Reading a Minibinder Interface on a DUF11 Protein

The surface this binder covers is a stretch of beta strands and adjoining loops, mixing hydrophobic side chains with serines and histidines. It belongs to a DUF11 domain-containing protein from Arthrobacter, possibly represented here by just one domain.

Target sequence: MPDGSGVVPGRGDGHGLKLLNSCSTASASMGEQVIASICILNVGLEVLQDVRLVPRQFSNADMTELAYSGFPCEEELNIGTLLPGTHRFWICHYQVTAADVLSGGPIISSLAATAITPDGDPVRDECDLILEVRWPGGDDWDGN

Starting binder, 91 residues: STEVKFKSKEELLVYLKQMRQGLAEYYNAELVEEAFGKYIEAVENDDVSNAEPAEVDLKTTHLYLAGGLYIRLSEEPVPNGIRYTTEMELR

Computed backbone of the complex, before any changes:
Amino acid sequence: MPDGSGVVPGRGDGHGLKLLNSCSTASASMGEQVIASICILNVGLEVLQDVRLVPRQFSNADMTELAYSGFPCEEELNIGTLLPGTHRFWICHYQVTAADVLSGGPIISSLAATAITPDGDPVRDECDLILEVRWPGGDDWDGN
Amino acid sequence: STEVKFKSKEELLVYLKQMRQGLAEYYNAELVEEAFGKYIEAVENDDVSNAEPAEVDLKTTHLYLAGGLYIRLSEEPVPNGIRYTTEMELR
Repeated sequence: MPDGSGVVPGRGDGHGLKLLNSCSTASASMGEQVIASICILNVGLEVLQDVRLVPRQFSNADMTELAYSGFPCEEELNIGTLLPGTHRFWICHYQVTAADVLSGGPIISSLAATAITPDGDPVRDECDLILEVRWPGGDDWDGN
Repeated sequence: STEVKFKSKEELLVYLKQMRQGLAEYYNAELVEEAFGKYIEAVENDDVSNAEPAEVDLKTTHLYLAGGLYIRLSEEPVPNGIRYTTEMELR
């Protein structure tokens, strides 16, 4: 069997769809601007077709729907063809709000990417980003 | 109509760090970290260029990663942001 170490590591059926969803910080407080970088890569050996970014969730702990600044519009979610060893990415921004802090929990950004292999098989990857939201208060409980 | 660069050093760094981590999983991690690490360090230290307008511009740079990969970055402005695309090739 040829050594695959000199070639992009393959997945079982030769596809290699990978979604990265990263952000500039692990936690943020009210008013803080966070930067997200979203990337779809083809790290496999086969051409991927009908590649699409699929937004699943962007919400705070109250389940309020949030929105990135700079997020791709509906038409831009369809990437089309992604050749082996190539990728597409986006830089997005979000500013943490008072409502996010008051929700009392993290912000969750959940994305998926989908594609079709040359054999017509659907493939998918998912990536969650969890942003902790920091309260301005300390560990003193005031009750007032 | 004009090309848009990274709006800030912070945007560029988030992208570079993401790519370093993501590519290191699939390619020779030491060489990926060396290549991206040098660039990240230069950006963090404002040492990429003191020359006039030679901002960090990844859209025309061929980045060769030992282990059979190189990457070319390009930028496209979109509503409310910047879409970056890249071409990576196996070698």

Nothing here is measured: all structures and binding effects are predicted. Each design makes a substitution in the binder and is compared with the running best, which changes only where stated.

Problem. Suppose Q to V at position 18 is introduced. What happens to binding?

Solution. Probably little change, so the starting binder stays. This first-helix glutamine hydrogen-bonds to target S22 and S37. Valine cannot, but it still rests against both and against target L20, which may suffice in this pose.

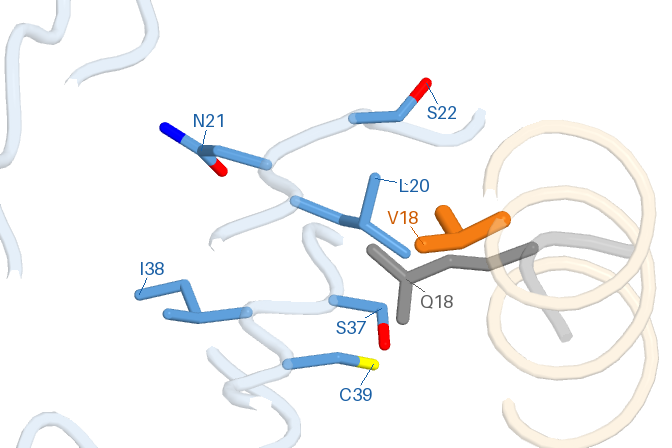
Q to V at position 18 near target L20, S22 and S37, with the old side chain gray, the new orange and the target blue. The close-ups each come from a single predicted structure, whose polar contacts are dashed; the text follows the consensus of the predictions, so the two can differ.

Problem. Does Y to I at position 15 strengthen, weaken or preserve binding?

Solution. Weakens it greatly, by this estimate. The first-helix tyrosine hydrogen-bonds to target H87 and leans on target F89. Isoleucine has neither ring nor hydroxyl, but the variant cannot be placed reliably, so which loss matters is uncertain.

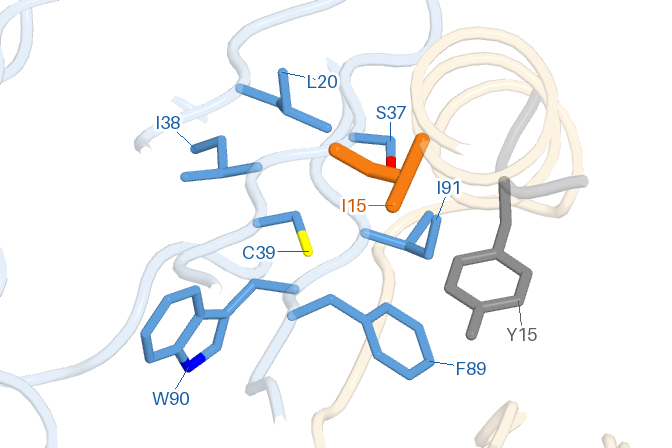
Y to I at position 15, with target L20, C39 and F89.

Problem. After M to L at position 88, does the binder hold more or less avidly?

Solution. Far more avidly, the prediction says, and this becomes the running best. Methionine, on the fourth strand, touches target L41 and G85 through H87; leucine keeps only H87. But the binder shifts: its Y64 makes a backbone hydrogen bond with target L45, its L65 meets target V43, and its Y15 settles against target H87. The shorter side chain may permit this seating, with binder residues 64 and 65 forming a loop grip.

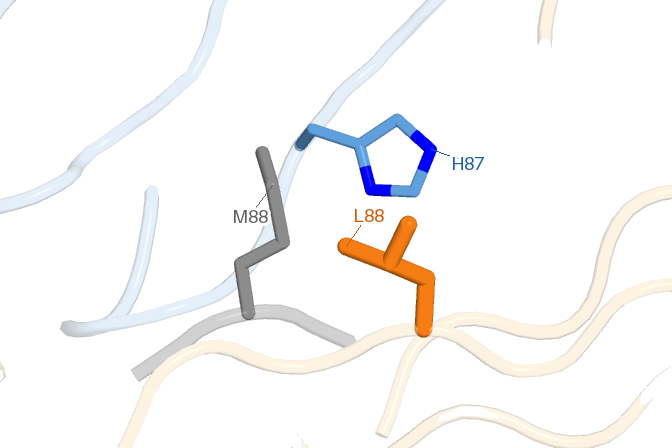
M to L at position 88, with target H87.

Problem. Is N to S at position 45 expected to keep, gain or lose binding?

Solution. Likely to lose some. Neither residue, on the second helix, touches the target steadily. Binder Y64 loses its backbone bond, but no local contact explains why.

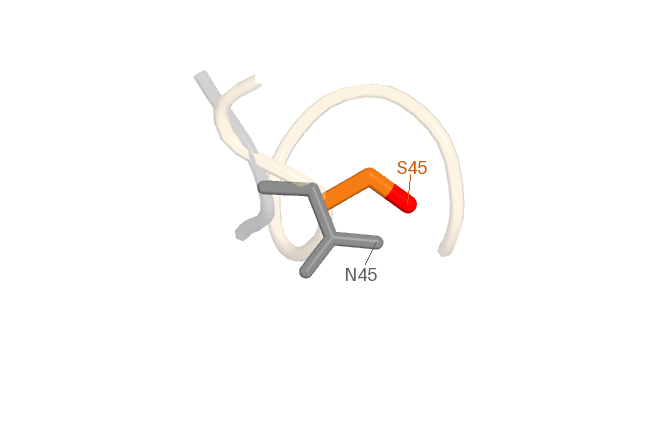
N to S at position 45, with no target residue close enough to draw.

Problem. Suppose Q to V at position 18 is introduced alongside L88. What happens?

Solution. Binding would probably weaken sharply. Here glutamine hydrogen-bonds to target S22, S37 and the L20 backbone. Valine forfeits these bonds, the binder moves, and the loop grip goes. This seating seems to depend on glutamine as the original does not.

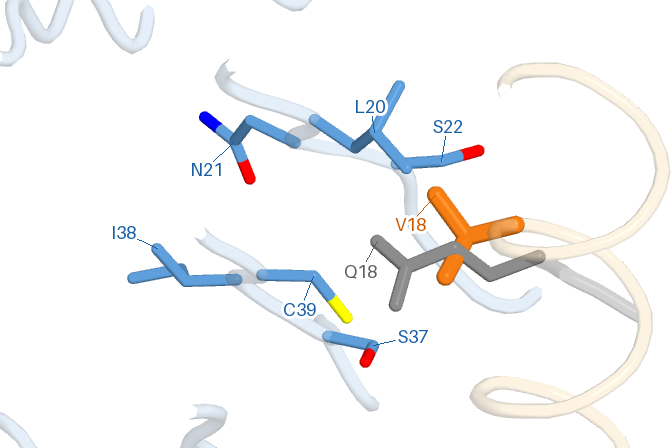
Q to V at position 18, with target L20, S22 and S37.

Problem. What is your estimate for Q to N at position 18?

Solution. Weaker binding, by this estimate. Asparagine keeps an amide and still bonds to target S37, but no longer to target S22 or L20. The pose shifts and the loop lets go, suggesting that length matters along with polarity.

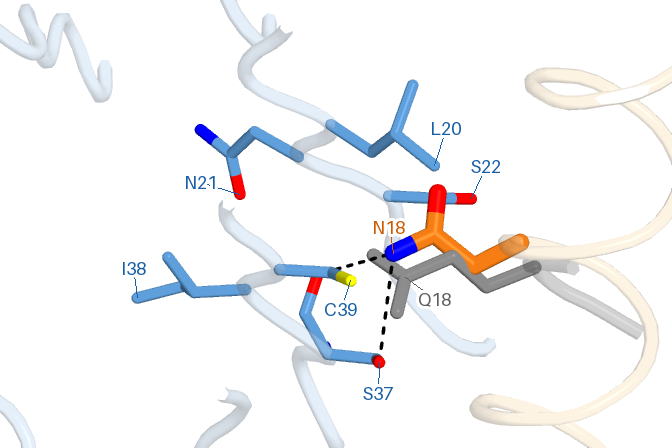
Q to N at position 18, with target L20, S22 and S37.

Problem. After E to F at position 89, is binding more or less avid?

Solution. Much less avid, as modelled. The fourth-strand glutamate only grazes target P84 and G85. Phenylalanine gains a backbone bond to target G85, while binder L90 loses its own and the loop grip disappears. The strand apparently pairs differently, at a cost.

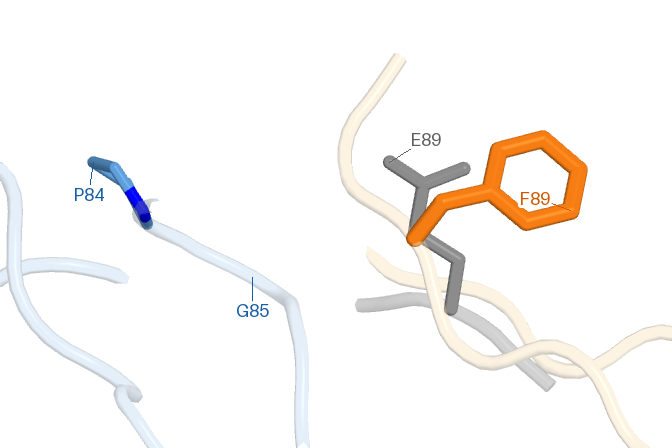
E to F at position 89, with target P84 and G85.

Problem. Should L to P at position 88 keep, gain or lose binding?

Solution. Likely to lose. Proline still touches target H87, but the binder shifts and the loop grip is lost. With its constrained backbone and no amide hydrogen, proline may fit this strand poorly.

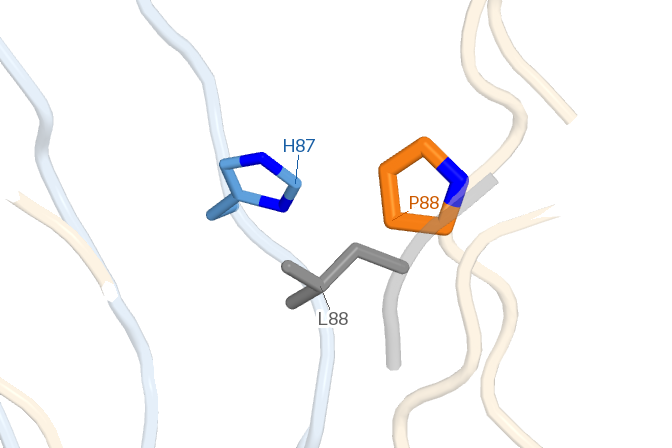
L to P at position 88, with target H87.

Problem. Suppose we introduce L to V at position 23. What follows?

Solution. Binding would probably weaken. This first-helix leucine brushes target V43, whereas valine brushes target L41, and the binder moves, releasing its loop grip. Valine is smaller and less suited to helices, so the effect may be indirect.

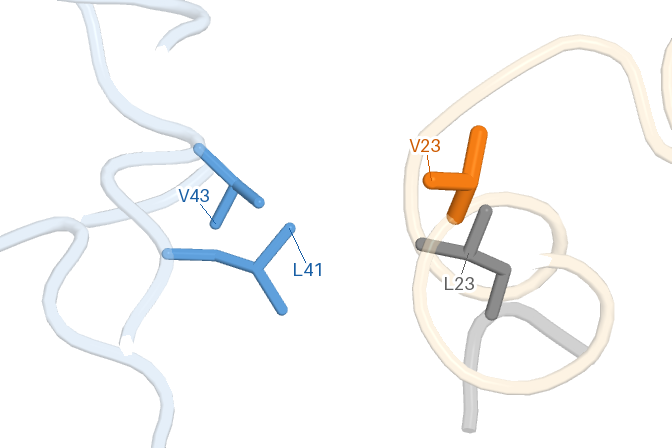
L to V at position 23, with target L41 and V43.

Problem. Does E to A at position 10 strengthen, weaken or preserve binding?

Solution. Weakens it, by this estimate. Both residues, early in the first helix, merely skim target I35. The loop grip is lost, though the local contacts offer no explanation.

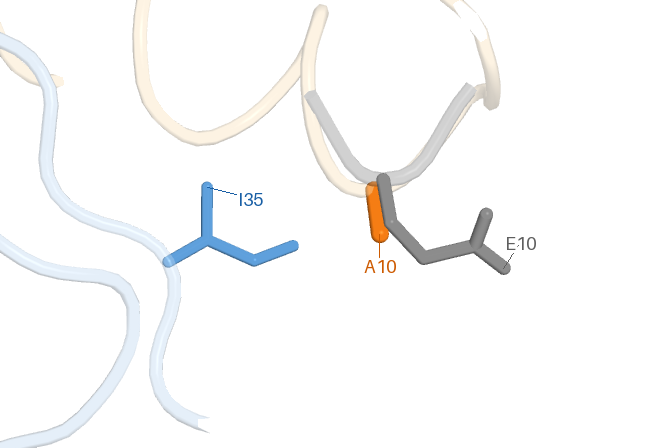
E to A at position 10, with target I35.

Problem. After E to L at position 25, does the binder hold more or less avidly?

Solution. Less avidly, the model suggests. The first-helix glutamate forms a salt bridge with target K18. Uncharged leucine finds no steady partner, and the loop grip also goes. The charge pair is plausibly worth keeping.

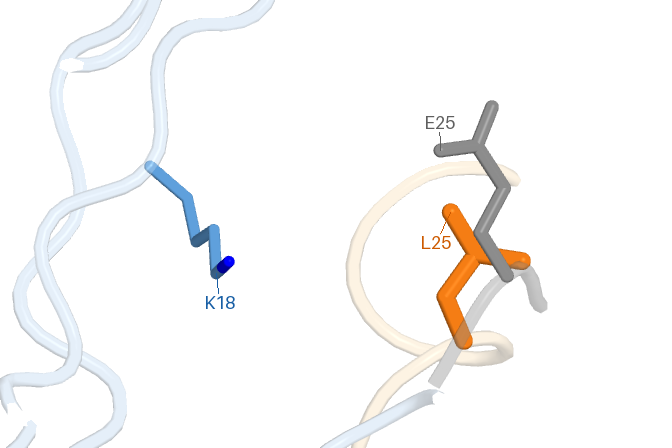
E to L at position 25, with target K18.

Problem. Is L to S at position 88 expected to keep, gain or lose binding?

Solution. Likely to lose. Small, polar serine hardly reaches target H87, and the binder shifts, losing its loop grip. Taken with methionine and proline, this suggests that leucine's particular size and shape suit the site.

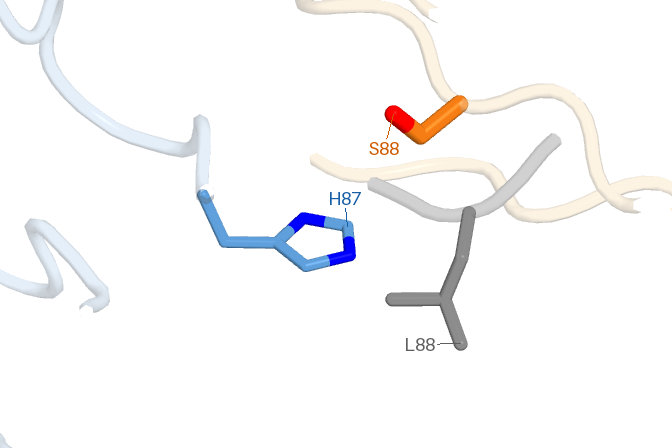
L to S at position 88, with target H87.

Problem. Suppose M to I at position 19 is introduced. What happens to binding?

Solution. It would probably fall steeply. Methionine reaches from the first helix to target L41. Isoleucine meets target C39 instead, and the binder moves, giving up the loop grip. A shorter, branched chain may lack the reach.

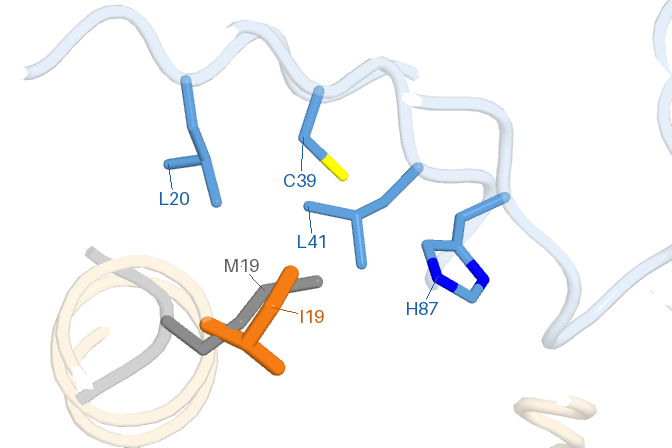
M to I at position 19, with target L20, C39 and L41.

Problem. What is your estimate for M to F at position 19?

Solution. Much weaker binding, by this estimate. The ring keeps target L41 and adds target L20 and C39, but the pose shifts and binder Q18 loses its bonds to target L20 and S22. Both replacements suggest that this spot needs methionine's slim flexibility.

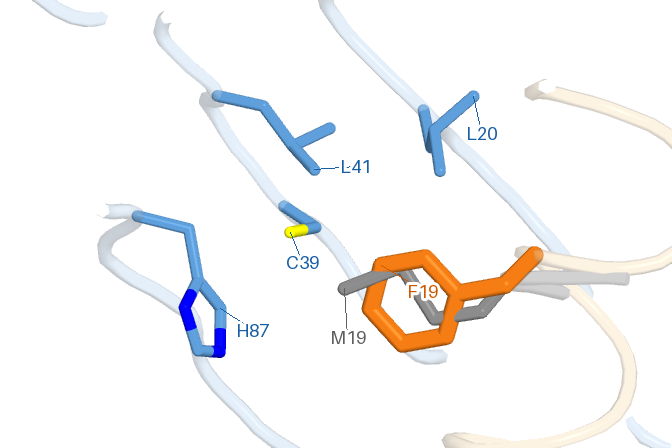
M to F at position 19, with target L20, C39 and L41.

Problem. After Y to F at position 64, is binding more or less avid?

Solution. Less avid, in the prediction. The loop tyrosine lies against target D13 and G14, its backbone bonded to target L45. Phenylalanine loses these contacts and only grazes target V43 through L45. The hydroxyl may help position the loop.

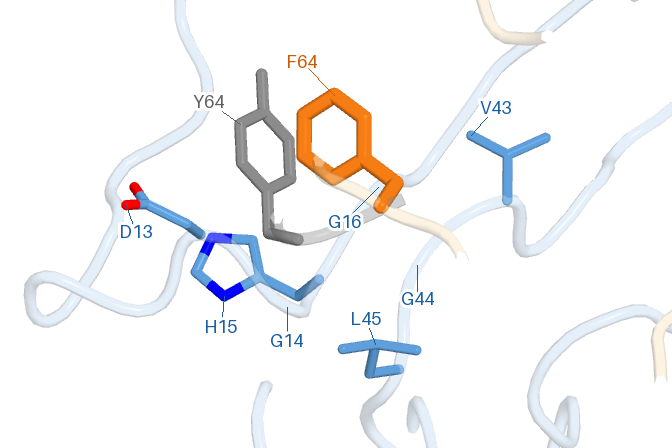
Y to F at position 64, with target D13, G14 and V43 through L45.

Problem. Should Y to R at position 64 keep, gain or lose binding?

Solution. Likely to lose. Arginine also gives up tyrosine's contacts, scarcely reaching target L45. Apparently neither a plain ring nor a long, charged chain replaces tyrosine here.

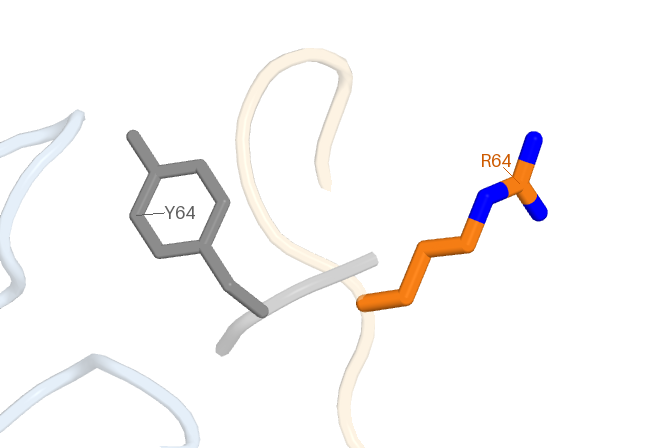
Y to R at position 64, with no target residue close enough to draw.

Problem. Suppose V to A at position 14 is introduced. What happens to binding?

Solution. It would likely improve, and this becomes the running best. The first-helix valine presses on target C23, S24, I35 and S37; alanine just brushes the last two. Binder Q18 also loses its bonds to the target's L20 backbone and S37 side chain. The contacts do not explain the gain, though alanine favors helices and may relieve crowding.

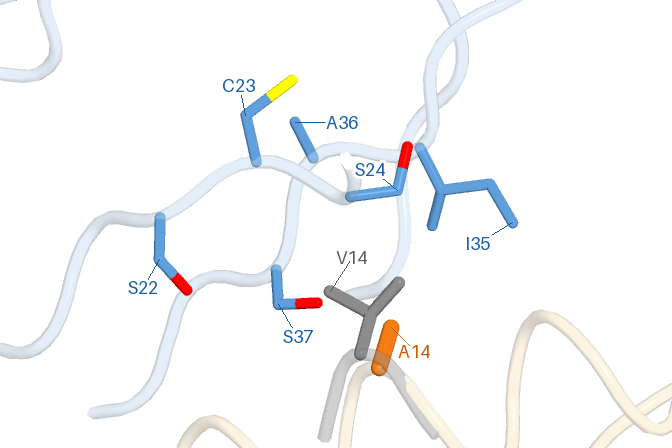
V to A at position 14, with target C23, S24, I35 and S37.

Problem. With A14 in place, does Q to V at position 18 strengthen, weaken or preserve binding?

Solution. Weakens it greatly, by this estimate. Valine adds contact with target F89 but cannot bond to target S22 or the S37 backbone. The binder shifts, and its L90 loses the backbone bond to target G85. Glutamine again appears important when L88 is present.

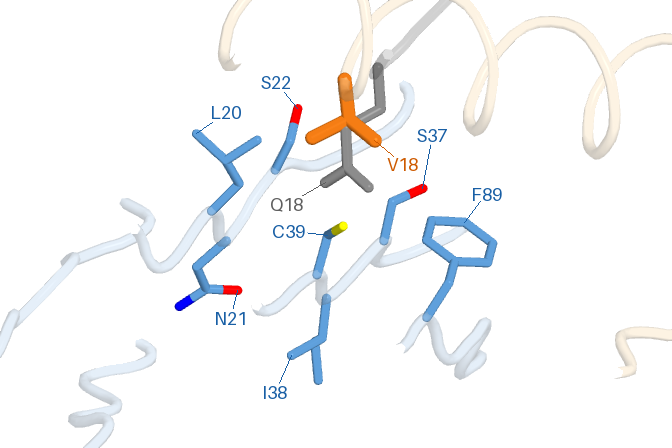
Q to V at position 18, with target S22, S37 and F89.

Problem. After L to I at position 90, does the binder hold more or less avidly?

Solution. Less avidly, as computed. The fourth-strand leucine touches target V43 and G85 and bonds to the G85 backbone. Isoleucine keeps only the touch on G85, perhaps because it branches closer to the backbone.

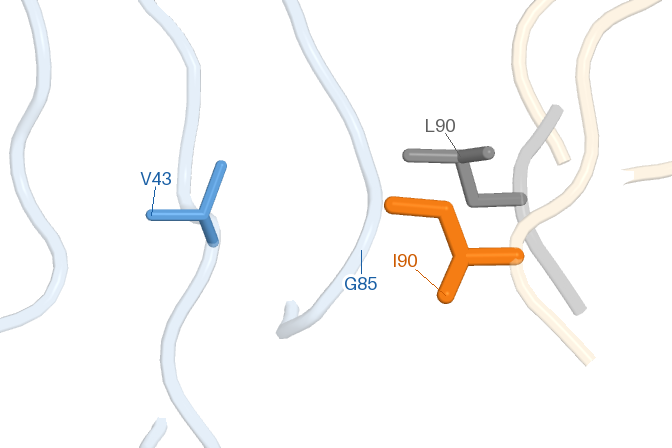
L to I at position 90, with target V43 and G85.

The best design overall carries M to L at position 88 and V to A at position 14. It is predicted to bind far better than the start, with a confidently modelled interface.

Final sequence: STEVKFKSKEELLAYLKQMRQGLAEYYNAELVEEAFGKYIEAVENDDVSNAEPAEVDLKTTHLYLAGGLYIRLSEEPVPNGIRYTTELELR

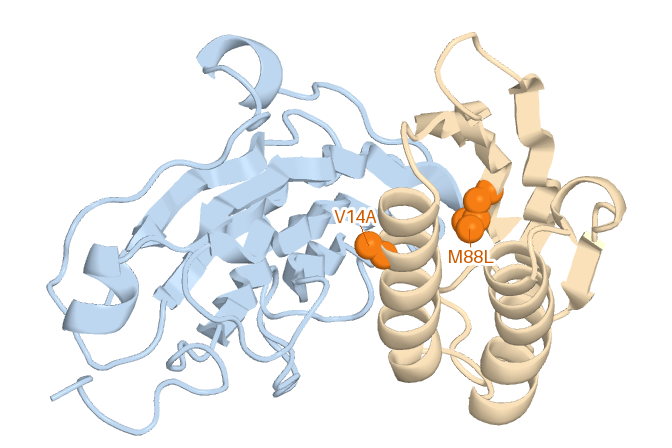
The final complex, with the target pale blue, the binder pale orange and the substituted side chains as orange spheres.

So what does this target want? Along the binder's first helix, the predictions favor small A14, aromatic Y15 against target H87 and F89, the long amide of Q18 bonding to target S22 and S37, flexible M19 on target L41, and acidic E25 opposite target K18. On the fourth strand they favor L88 against target H87 and L90 against target V43 and G85. In the loop they favor Y64, its backbone bonded to target L45, with L65 on target V43.

They disfavor shortening position 18 once L88 is present, branching or a ring at 19, proline or serine at 88, phenylalanine at 89, and isoleucine at 15 or 90. Even peripheral changes can cost the loop grip. Above all, they favor side chains that let helix, strand and loop sit on the target together, even when each touches less of it.